A nanobody against a phytoplasma DUF2963 protein

The target is a DUF2963 domain-containing protein from Candidatus Phytoplasma sp. AldY-WA1.

Target sequence: MKFKKHTRKHGYKIIEEYNSNNQLIKQTTYYTDDKTIWYITEYNEHGKLIKETTYNFDGTINCIKEFNEDKKIIKKTCYYFNYKTI

Starting nanobody, numbered sequentially along the chain: QVQLVESGGGLVQAGGSLRLSCAASGRTSSIYAMGWFRQAPGKEREFVAAINLSRGNTYYADSVKGRFTISRDNAKNTVYLQMNSLKPEDTAVYYCAAYAESEDGRYSGPLEYWGQGTQVTVSS

Structure prediction before any mutation:
Amino acid sequence: MKFKKHTRKHGYKIIEEYNSNNQLIKQTTYYTDDKTIWYITEYNEHGKLIKETTYNFDGTINCIKEFNEDKKIIKKTCYYFNYKTI
Amino acid sequence: QVQLVESGGGLVQAGGSLRLSCAASGRTSSIYAMGWFRQAPGKEREFVAAINLSRGNTYYADSVKGRFTISRDNAKNTVYLQMNSLKPEDTAVYYCAAYAESEDGRYSGPLEYWGQGTQVTVSS
Repeated sequence: MKFKKHTRKHGYKIIEEYNSNNQLIKQTTYYTDDKTIWYITEYNEHGKLIKETTYNFDGTINCIKEFNEDKKIIKKTCYYFNYKTI
Repeated sequence: QVQLVESGGGLVQAGGSLRLSCAASGRTSSIYAMGWFRQAPGKEREFVAAINLSRGNTYYADSVKGRFTISRDNAKNTVYLQMNSLKPEDTAVYYCAAYAESEDGRYSGPLEYWGQGTQVTVSS
């Protein structure tokens, strides 16, 4: 059964998602306004970080990072253009 | 490893203007965004304005759009908040924040740094 928990770590609002095996697969961390998504981390079935998505204050994606098993960045995609102003 | 120093707060009449400054020092090369939050007595801290440092894209809370302008000085790692047409509702402690990417080979998450806050009081 897939499952969400609301929690707080180091003063930040966090929503954790777990798979049916009670393994953490996704963590959403909010900016200090407790309303705007700051970043999302995703984990594989072995508990290893595989992806981070960082968001701008308007909810658009800033950067996506992918990681190897040693938490080293193996791919980084950043959206340096403002797609909404036109 | 980042220090933020705010200045420019004070007492001003309604309709007046103030300019806040926030100077970043330390390991500033990883900072990708800076911004301003405010907290009035008895209220939660709220977002005011932010700027992406690589492109200059700006973001504003609806309550300040058209009255406040965030800008930066690339030579000094300083951001400014120009506050025009001030209202008593703008009275708050204003905090500078900075957002940095982890630069190490091992991921530790993005980092958030805060200044000490500067008081802005708008009298009617």

All structures and binding effects described here are computed predictions, which only experiments could confirm.

The first step applies Ser54His + Arg106Ser + Ser108Gly to the nanobody. Ser54 in CDR2 grazes target Tyr80, while in CDR3 Arg106 hydrogen bonds to the backbone of target Asp70 and Ser108 has no lasting contact. Computed binding goes up, and this variant becomes the working design. His54 rests against target Tyr80, Ser106 skims target Lys71, and Gly108 lies near target Tyr39, Thr41 and Glu52. Binder Glu101 trades a salt bridge with target Lys76 for hydrogen bonds to target Thr54 and Asn62, also approaching the like charge of Glu52. Binder Tyr107 loses its hold on target Thr41 and Glu52. Ring contact at position 54 may help, but the mutations cannot be credited separately.

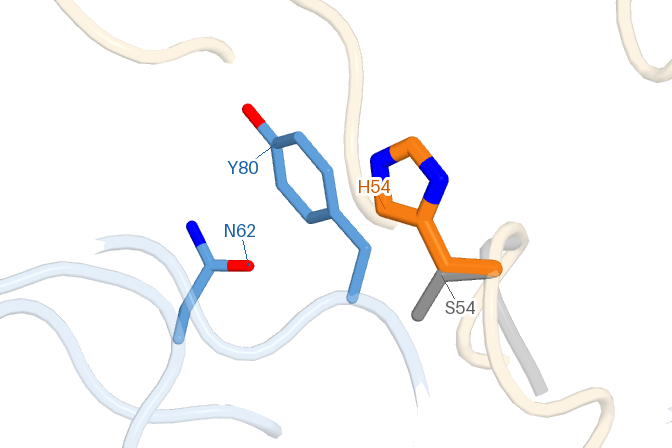
Ser54His near target Asn62 and Tyr80, with the earlier binder laid onto the new pose, the old side chain gray, the new one orange and target residues blue. Throughout, dashed lines are the polar contacts of just the one model drawn; a bond that most other predictions lack is treated as absent in the text.

Next comes Tyr99Ile + Ser106Lys + Gly108Arg, all in CDR3. Binder Tyr99 lies against an aromatic cluster of target Tyr31, Trp38 and Phe57, whereas Ser106 and Gly108 make only their light contacts. The combination is predicted to destabilize the complex greatly and is dropped. Ile99 keeps target Tyr31 and Trp38 but no longer reaches Phe57, Lys106 leans on target Lys71, and Arg108 finds no steady partner. Binder Glu112 also loses a hydrogen bond to target Thr32. Both the missing ring and the added positive charge near a target lysine are plausible causes.

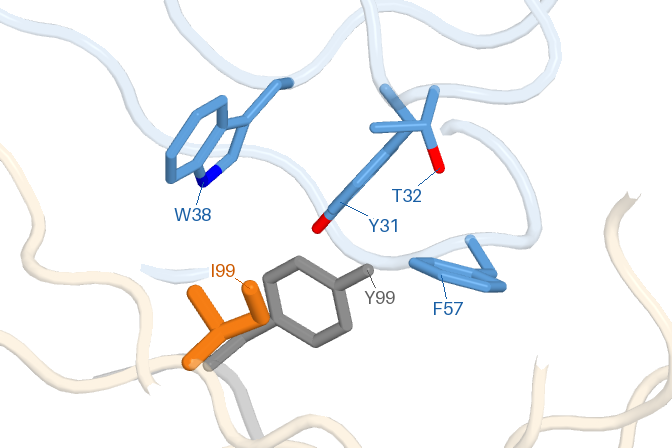
Tyr99Ile with target Tyr31, Thr32, Trp38 and Phe57.

Tyr107Thr replaces a CDR3 residue that, in the working design, no longer touches the target consistently. The calculation favors the mutation, and it is carried forward. Thr107 makes no steady contact either, so the contacts do not explain the gain. A smaller side chain may simply suit the loop's bound shape.

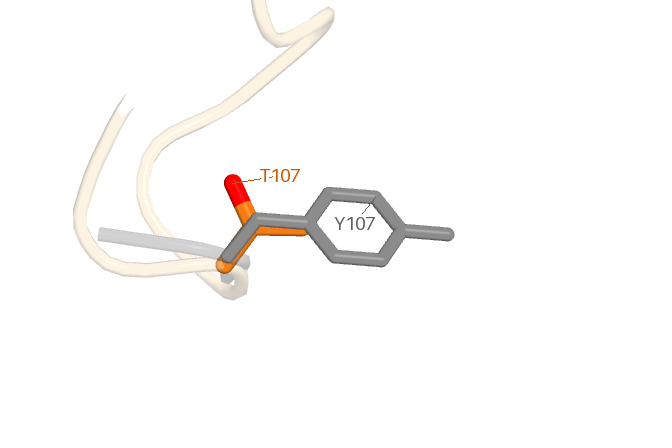
Tyr107Thr, with no target residue near enough to be drawn.

The following step is Tyr59Leu + Tyr99Asp + Glu112Tyr. Binder Tyr59 in CDR2 meets target Phe57, and Tyr99 sits in the aromatic cluster. Glu112 in CDR3 hydrogen bonds to target Tyr12 and Thr32 and lies against Tyr12 and Trp38. Computed binding falls steeply, so the working design stays. The variant has no reliable placement on the target, and its contacts cannot be read. Putting a carboxylate among aromatic rings is probably costly, as is removing one that accepts hydrogen bonds from hydroxyl groups, though neither effect is isolated.

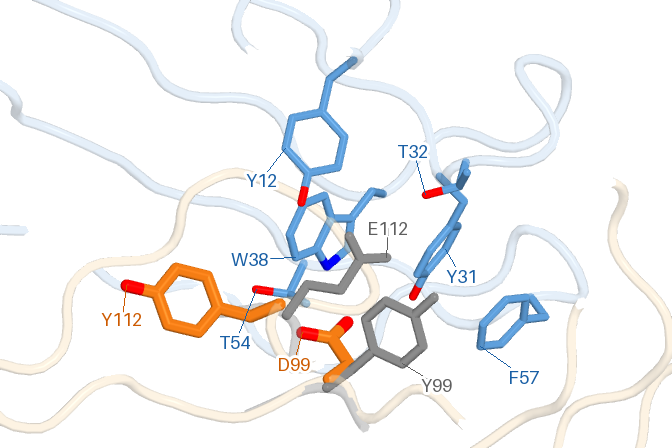
Glu112Tyr and Tyr99Asp laid onto the earlier pose, with target Tyr12, Tyr31, Thr32, Trp38, Thr54 and Phe57.

Tyr32Val alters CDR1, where the tyrosine hydrogen bonds to target Tyr31 and Trp38 and presses against Thr54 and Asn62. This mutation is strongly disfavored by the calculation and is not kept. No dependable binding arrangement emerges. Valine is much shorter and has no hydroxyl, so it presumably gives up both the packing surface and the polar anchor.

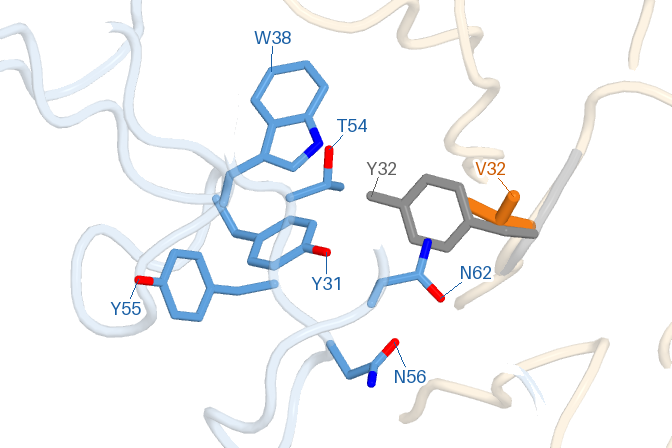
Tyr32Val laid onto the earlier pose, among target Tyr31, Trp38, Thr54, Tyr55, Asn56 and Asn62.

Arg55Tyr + Gly105Trp + Glu112Trp introduces aromatic rings into CDR2 and CDR3. Binder Arg55 forms a salt bridge with target Asp58, hydrogen bonds to Thr60 and lies along Tyr80 and Phe81. Gly105 shares a backbone hydrogen bond with target Lys71, and Glu112 holds target Tyr12 and Thr32. The predicted complex is severely destabilized, and the set is discarded. With the binder's position left uncertain, the cause can only be inferred: both charged side chains lose their particular polar pairings, and tryptophan may crowd a close backbone approach.

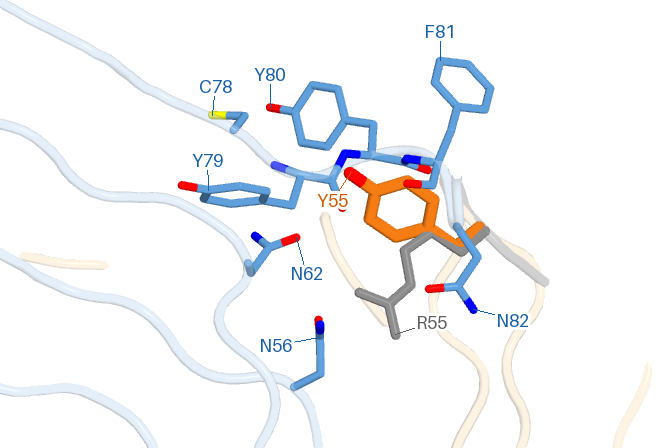
Arg55Tyr laid onto the earlier pose, near target Asn56, Asn62 and Cys78 through Asn82.

In CDR1, Ala33Thr enlarges a residue that just brushes target Phe57. Computed binding is essentially unchanged, and the working design retains alanine. Thr33 makes fuller contact with that ring, as does binder framework residue Phe37. There seems to be room for a slightly larger side chain, but the added contact brings no clear predicted benefit.

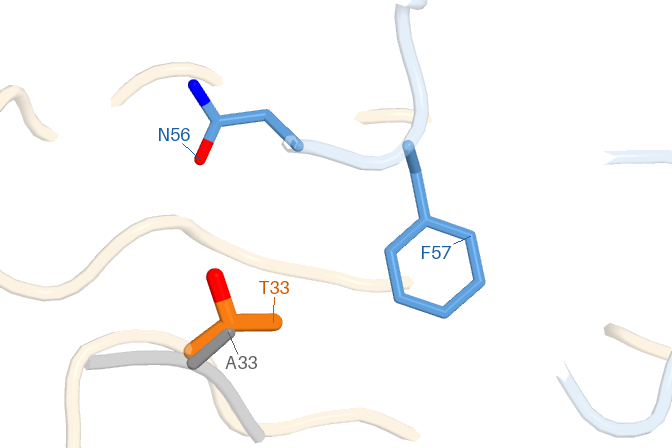
Ala33Thr beside target Asn56 and Phe57.

Tyr32Ile returns to the binder tyrosine that links target Tyr31 and Trp38 with Thr54 and Asn62. Computed binding drops sharply, and the tyrosine stays. The modelled contacts are too uncertain to interpret. Isoleucine offers more hydrophobic surface than valine, but it likewise lacks the flat ring and the hydroxyl that this site appears to need.

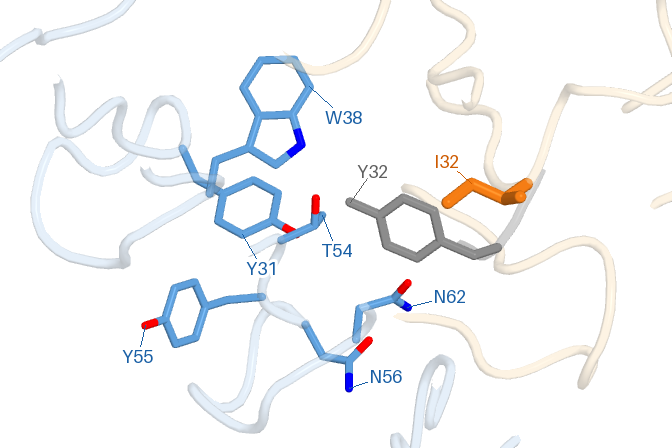
Tyr32Ile amid target Tyr31, Trp38, Thr54, Tyr55, Asn56 and Asn62.

Tyr32Arg + Asp104Ser + Ser106Met joins another replacement of that tyrosine to mutations in CDR3. There, Asp104 lightly touches target Phe67, Lys71 and Ile73, and Ser106 skims Lys71. The calculation heavily disfavors the combination, which is set aside. The binder again lacks a well-defined position. Arginine has length and hydrogen-bond donors, but also a charge and a different shape. Losing Tyr32 could suffice to explain the result, so little is learned about the CDR3 mutations.

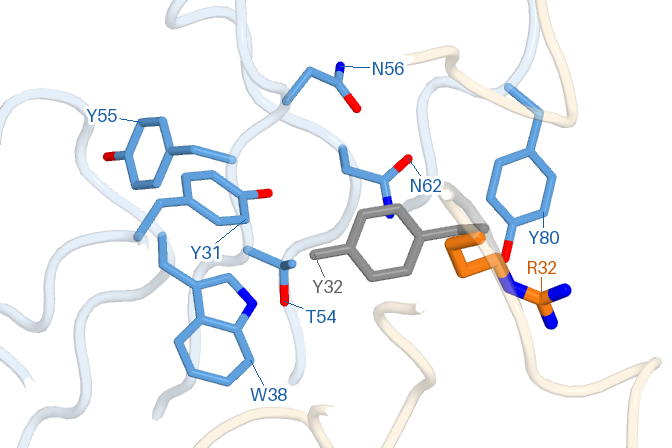
Tyr32Arg laid onto the earlier pose, with target Tyr31, Trp38, Thr54, Tyr55, Asn56, Asn62 and Tyr80.

Asp104Pro changes that lightly engaged aspartate alone, beside target Phe67, Lys71 and Ile73. It is predicted to destabilize the complex substantially and is rejected. Pro104 has no persistent target contact. Binder Glu101 regains its salt bridge to target Lys76 and binder Thr107 meets target Lys71, but hydrogen bonds disappear between binder Glu101 and target Thr54 and between binder Tyr32 and target Tyr31. Proline restricts the backbone and removes its amide hydrogen, so it probably reshapes CDR3 and disturbs contacts well beyond its own position.

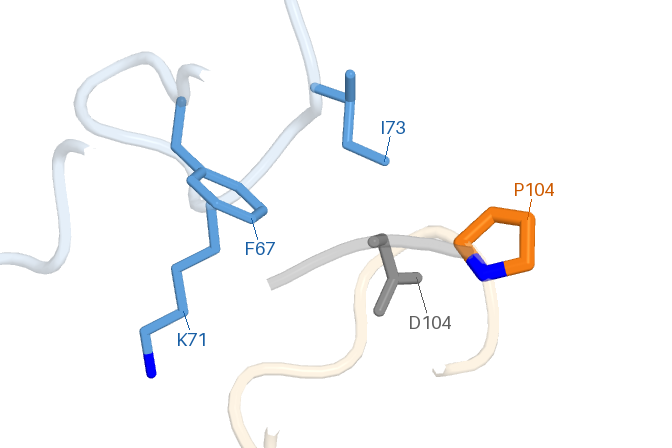
Asp104Pro with target Phe67, Lys71 and Ile73.

Asn52Val acts on a CDR2 residue that hydrogen bonds to target Asn56. Computed binding goes down by a large margin, and asparagine is retained. Val52 only grazes target Asn56, and binder Tyr32 loses contact with target Thr54. Although similar in size to asparagine, valine cannot pair with an amide, which likely leaves a polar target group poorly satisfied.

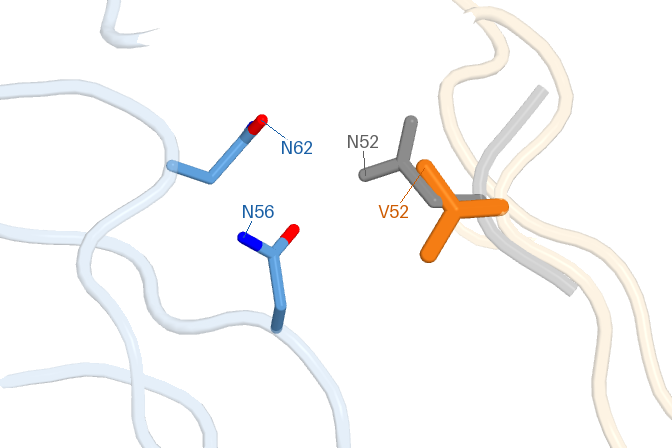
Asn52Val next to target Asn56 and Asn62.

Tyr59Val shortens the CDR2 side chain that rests on target Phe57. The mutation is predicted to stabilize the complex and joins the working design. Val59 keeps the Phe57 contact and adds one with target Asp58, while binder Phe37 also meets Phe57. A compact side chain may let this target loop settle more snugly against the nanobody. The Phe37 contact is unlikely to be the whole explanation, since it also appears with Ala33Thr.

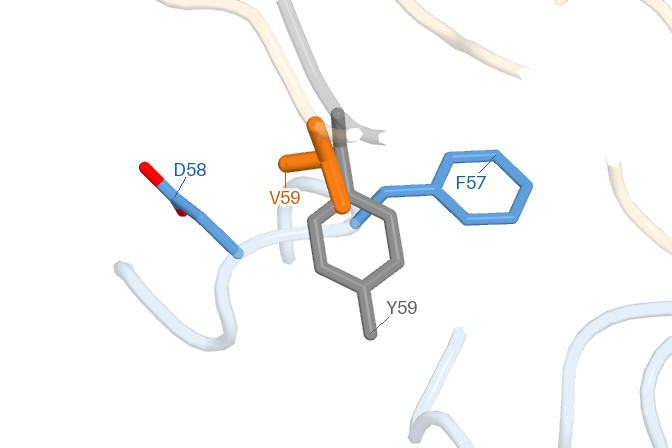
Tyr59Val against target Phe57 and Asp58.

Tyr32Met + Val59Ile + Ser106Ile involves each of the CDRs. Binder Tyr32 holds its site around target Trp38, Val59 touches target Phe57 and Asp58, and Ser106 remains on the fringe near target Lys71. A large fall in computed binding leaves the working design as it is. No trustworthy model of the complex results. Methionine is flexible but cannot reproduce tyrosine's ring or hydroxyl, which fits the other replacements at position 32. The isoleucines cannot be judged separately.

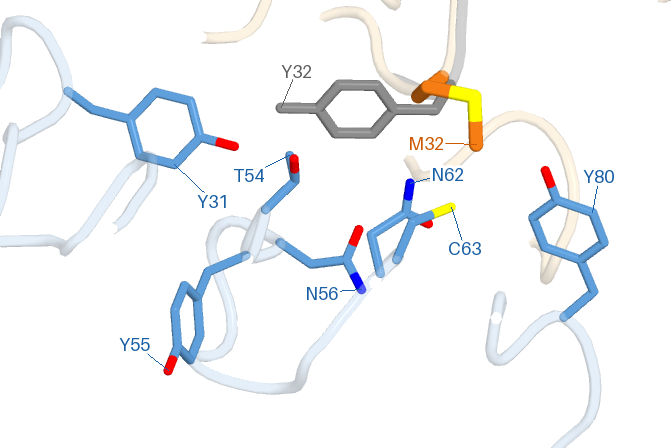
Tyr32Met laid onto the earlier pose, with target Tyr31, Thr54, Tyr55, Asn56, Asn62, Cys63 and Tyr80.

Gly109Val adds a side chain where the CDR3 backbone hydrogen bonds to target Glu52. The calculation disfavors it strongly, and glycine stays. Val109 contacts target Tyr39, but the backbone hydrogen bond is gone. Branching close to the main chain may prevent the conformation that glycine allows.

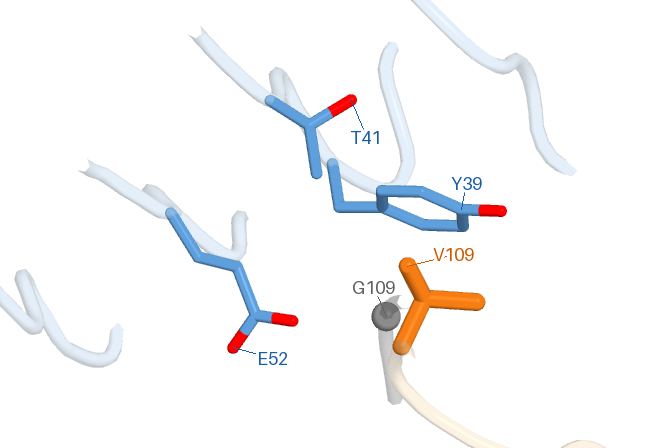
Gly109Val near target Tyr39, Thr41 and Glu52.

Gly105Lys alters the CDR3 glycine that pairs backbone to backbone with target Lys71. Computed binding goes down, and the mutation is not adopted. Lys105 loses that pairing and merely skims target Phe67. Binder Ser102 also loses its hydrogen bonds to target Glu52 and Lys65, and binder Phe37 leaves target Phe57. A long, charged side chain probably shifts a loop that needs to lie close to the target.

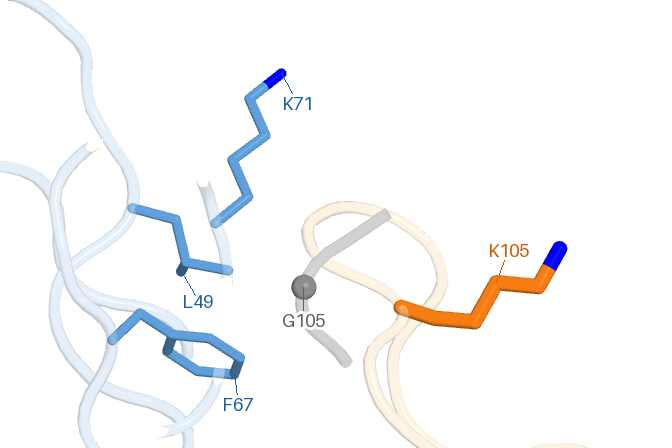
Gly105Lys with target Leu49, Phe67 and Lys71.

Gly109Tyr places a ring on the binder residue whose backbone bonds to target Glu52. It is predicted to destabilize the complex, though less than valine does, and is left out. Tyr109 lies against target Tyr39 and preserves the backbone bond. However, binder Ser102 loses its hydrogen bond to target Glu52, and binder Gly105 loses its pairing with target Lys71. Both substitutions at position 109 thus gain side-chain contact while losing CDR3 hydrogen bonds, suggesting that glycine helps the loop fit.

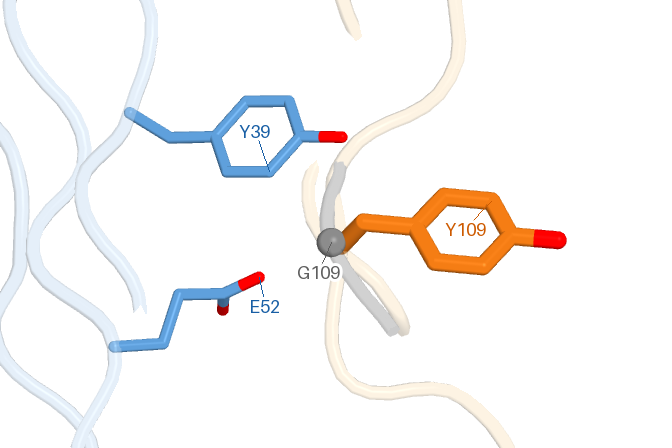
Gly109Tyr beside target Tyr39 and Glu52.

The best design overall carries Ser54His + Tyr59Val + Arg106Ser + Tyr107Thr + Ser108Gly. Its computed binding is far above that of the starting nanobody, and its interface is modelled with confidence.

Final sequence: QVQLVESGGGLVQAGGSLRLSCAASGRTSSIYAMGWFRQAPGKEREFVAAINLHRGNTVYADSVKGRFTISRDNAKNTVYLQMNSLKPEDTAVYYCAAYAESEDGSTGGPLEYWGQGTQVTVSS

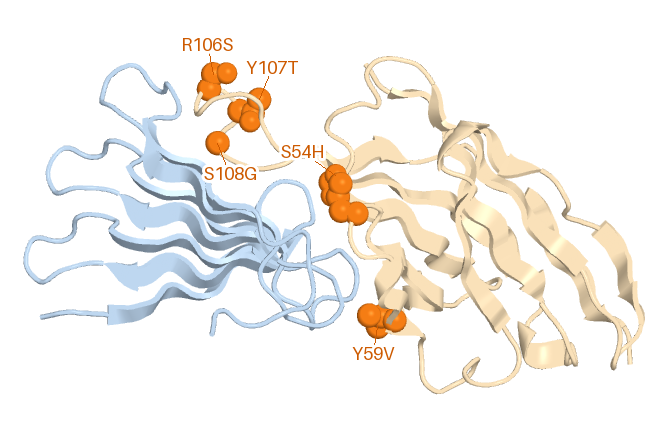
The whole final complex, with the target pale blue, the binder pale orange and side chains that differ from the start as orange spheres.

For this target, the predictions favor a binder that covers exposed aromatic rings and satisfies the polar groups between them. Tyrosine is preferred at binder position 32, where a ring and a hydroxyl serve together, and asparagine at 52, facing target Asn56 and Asn62. Target Phe57 is enclosed by binder Phe37, Phe47, Ala50, Tyr99 and Val59, with compact valine favored over tyrosine at 59. Binder His54 and Arg55 cover target Tyr80, while Tyr99, Pro110 and Glu112 surround target Trp38, the glutamate also bonding to target Tyr12 and Thr32. These residues are reasonable to keep, although none of them is tested alone.

In CDR3, the predictions favor preserving the polar contacts of binder Glu101 and Ser102 around target Lys65, with small residues at 106 to 108. Glycine is preferred at 105 and 109, where the binder's backbone bonds to target Lys71 and Glu52. The changes to avoid are replacing Tyr32 or Asn52 with aliphatic residues, putting proline at 104, and adding bulk at those glycines at the expense of the loop's hydrogen bonds.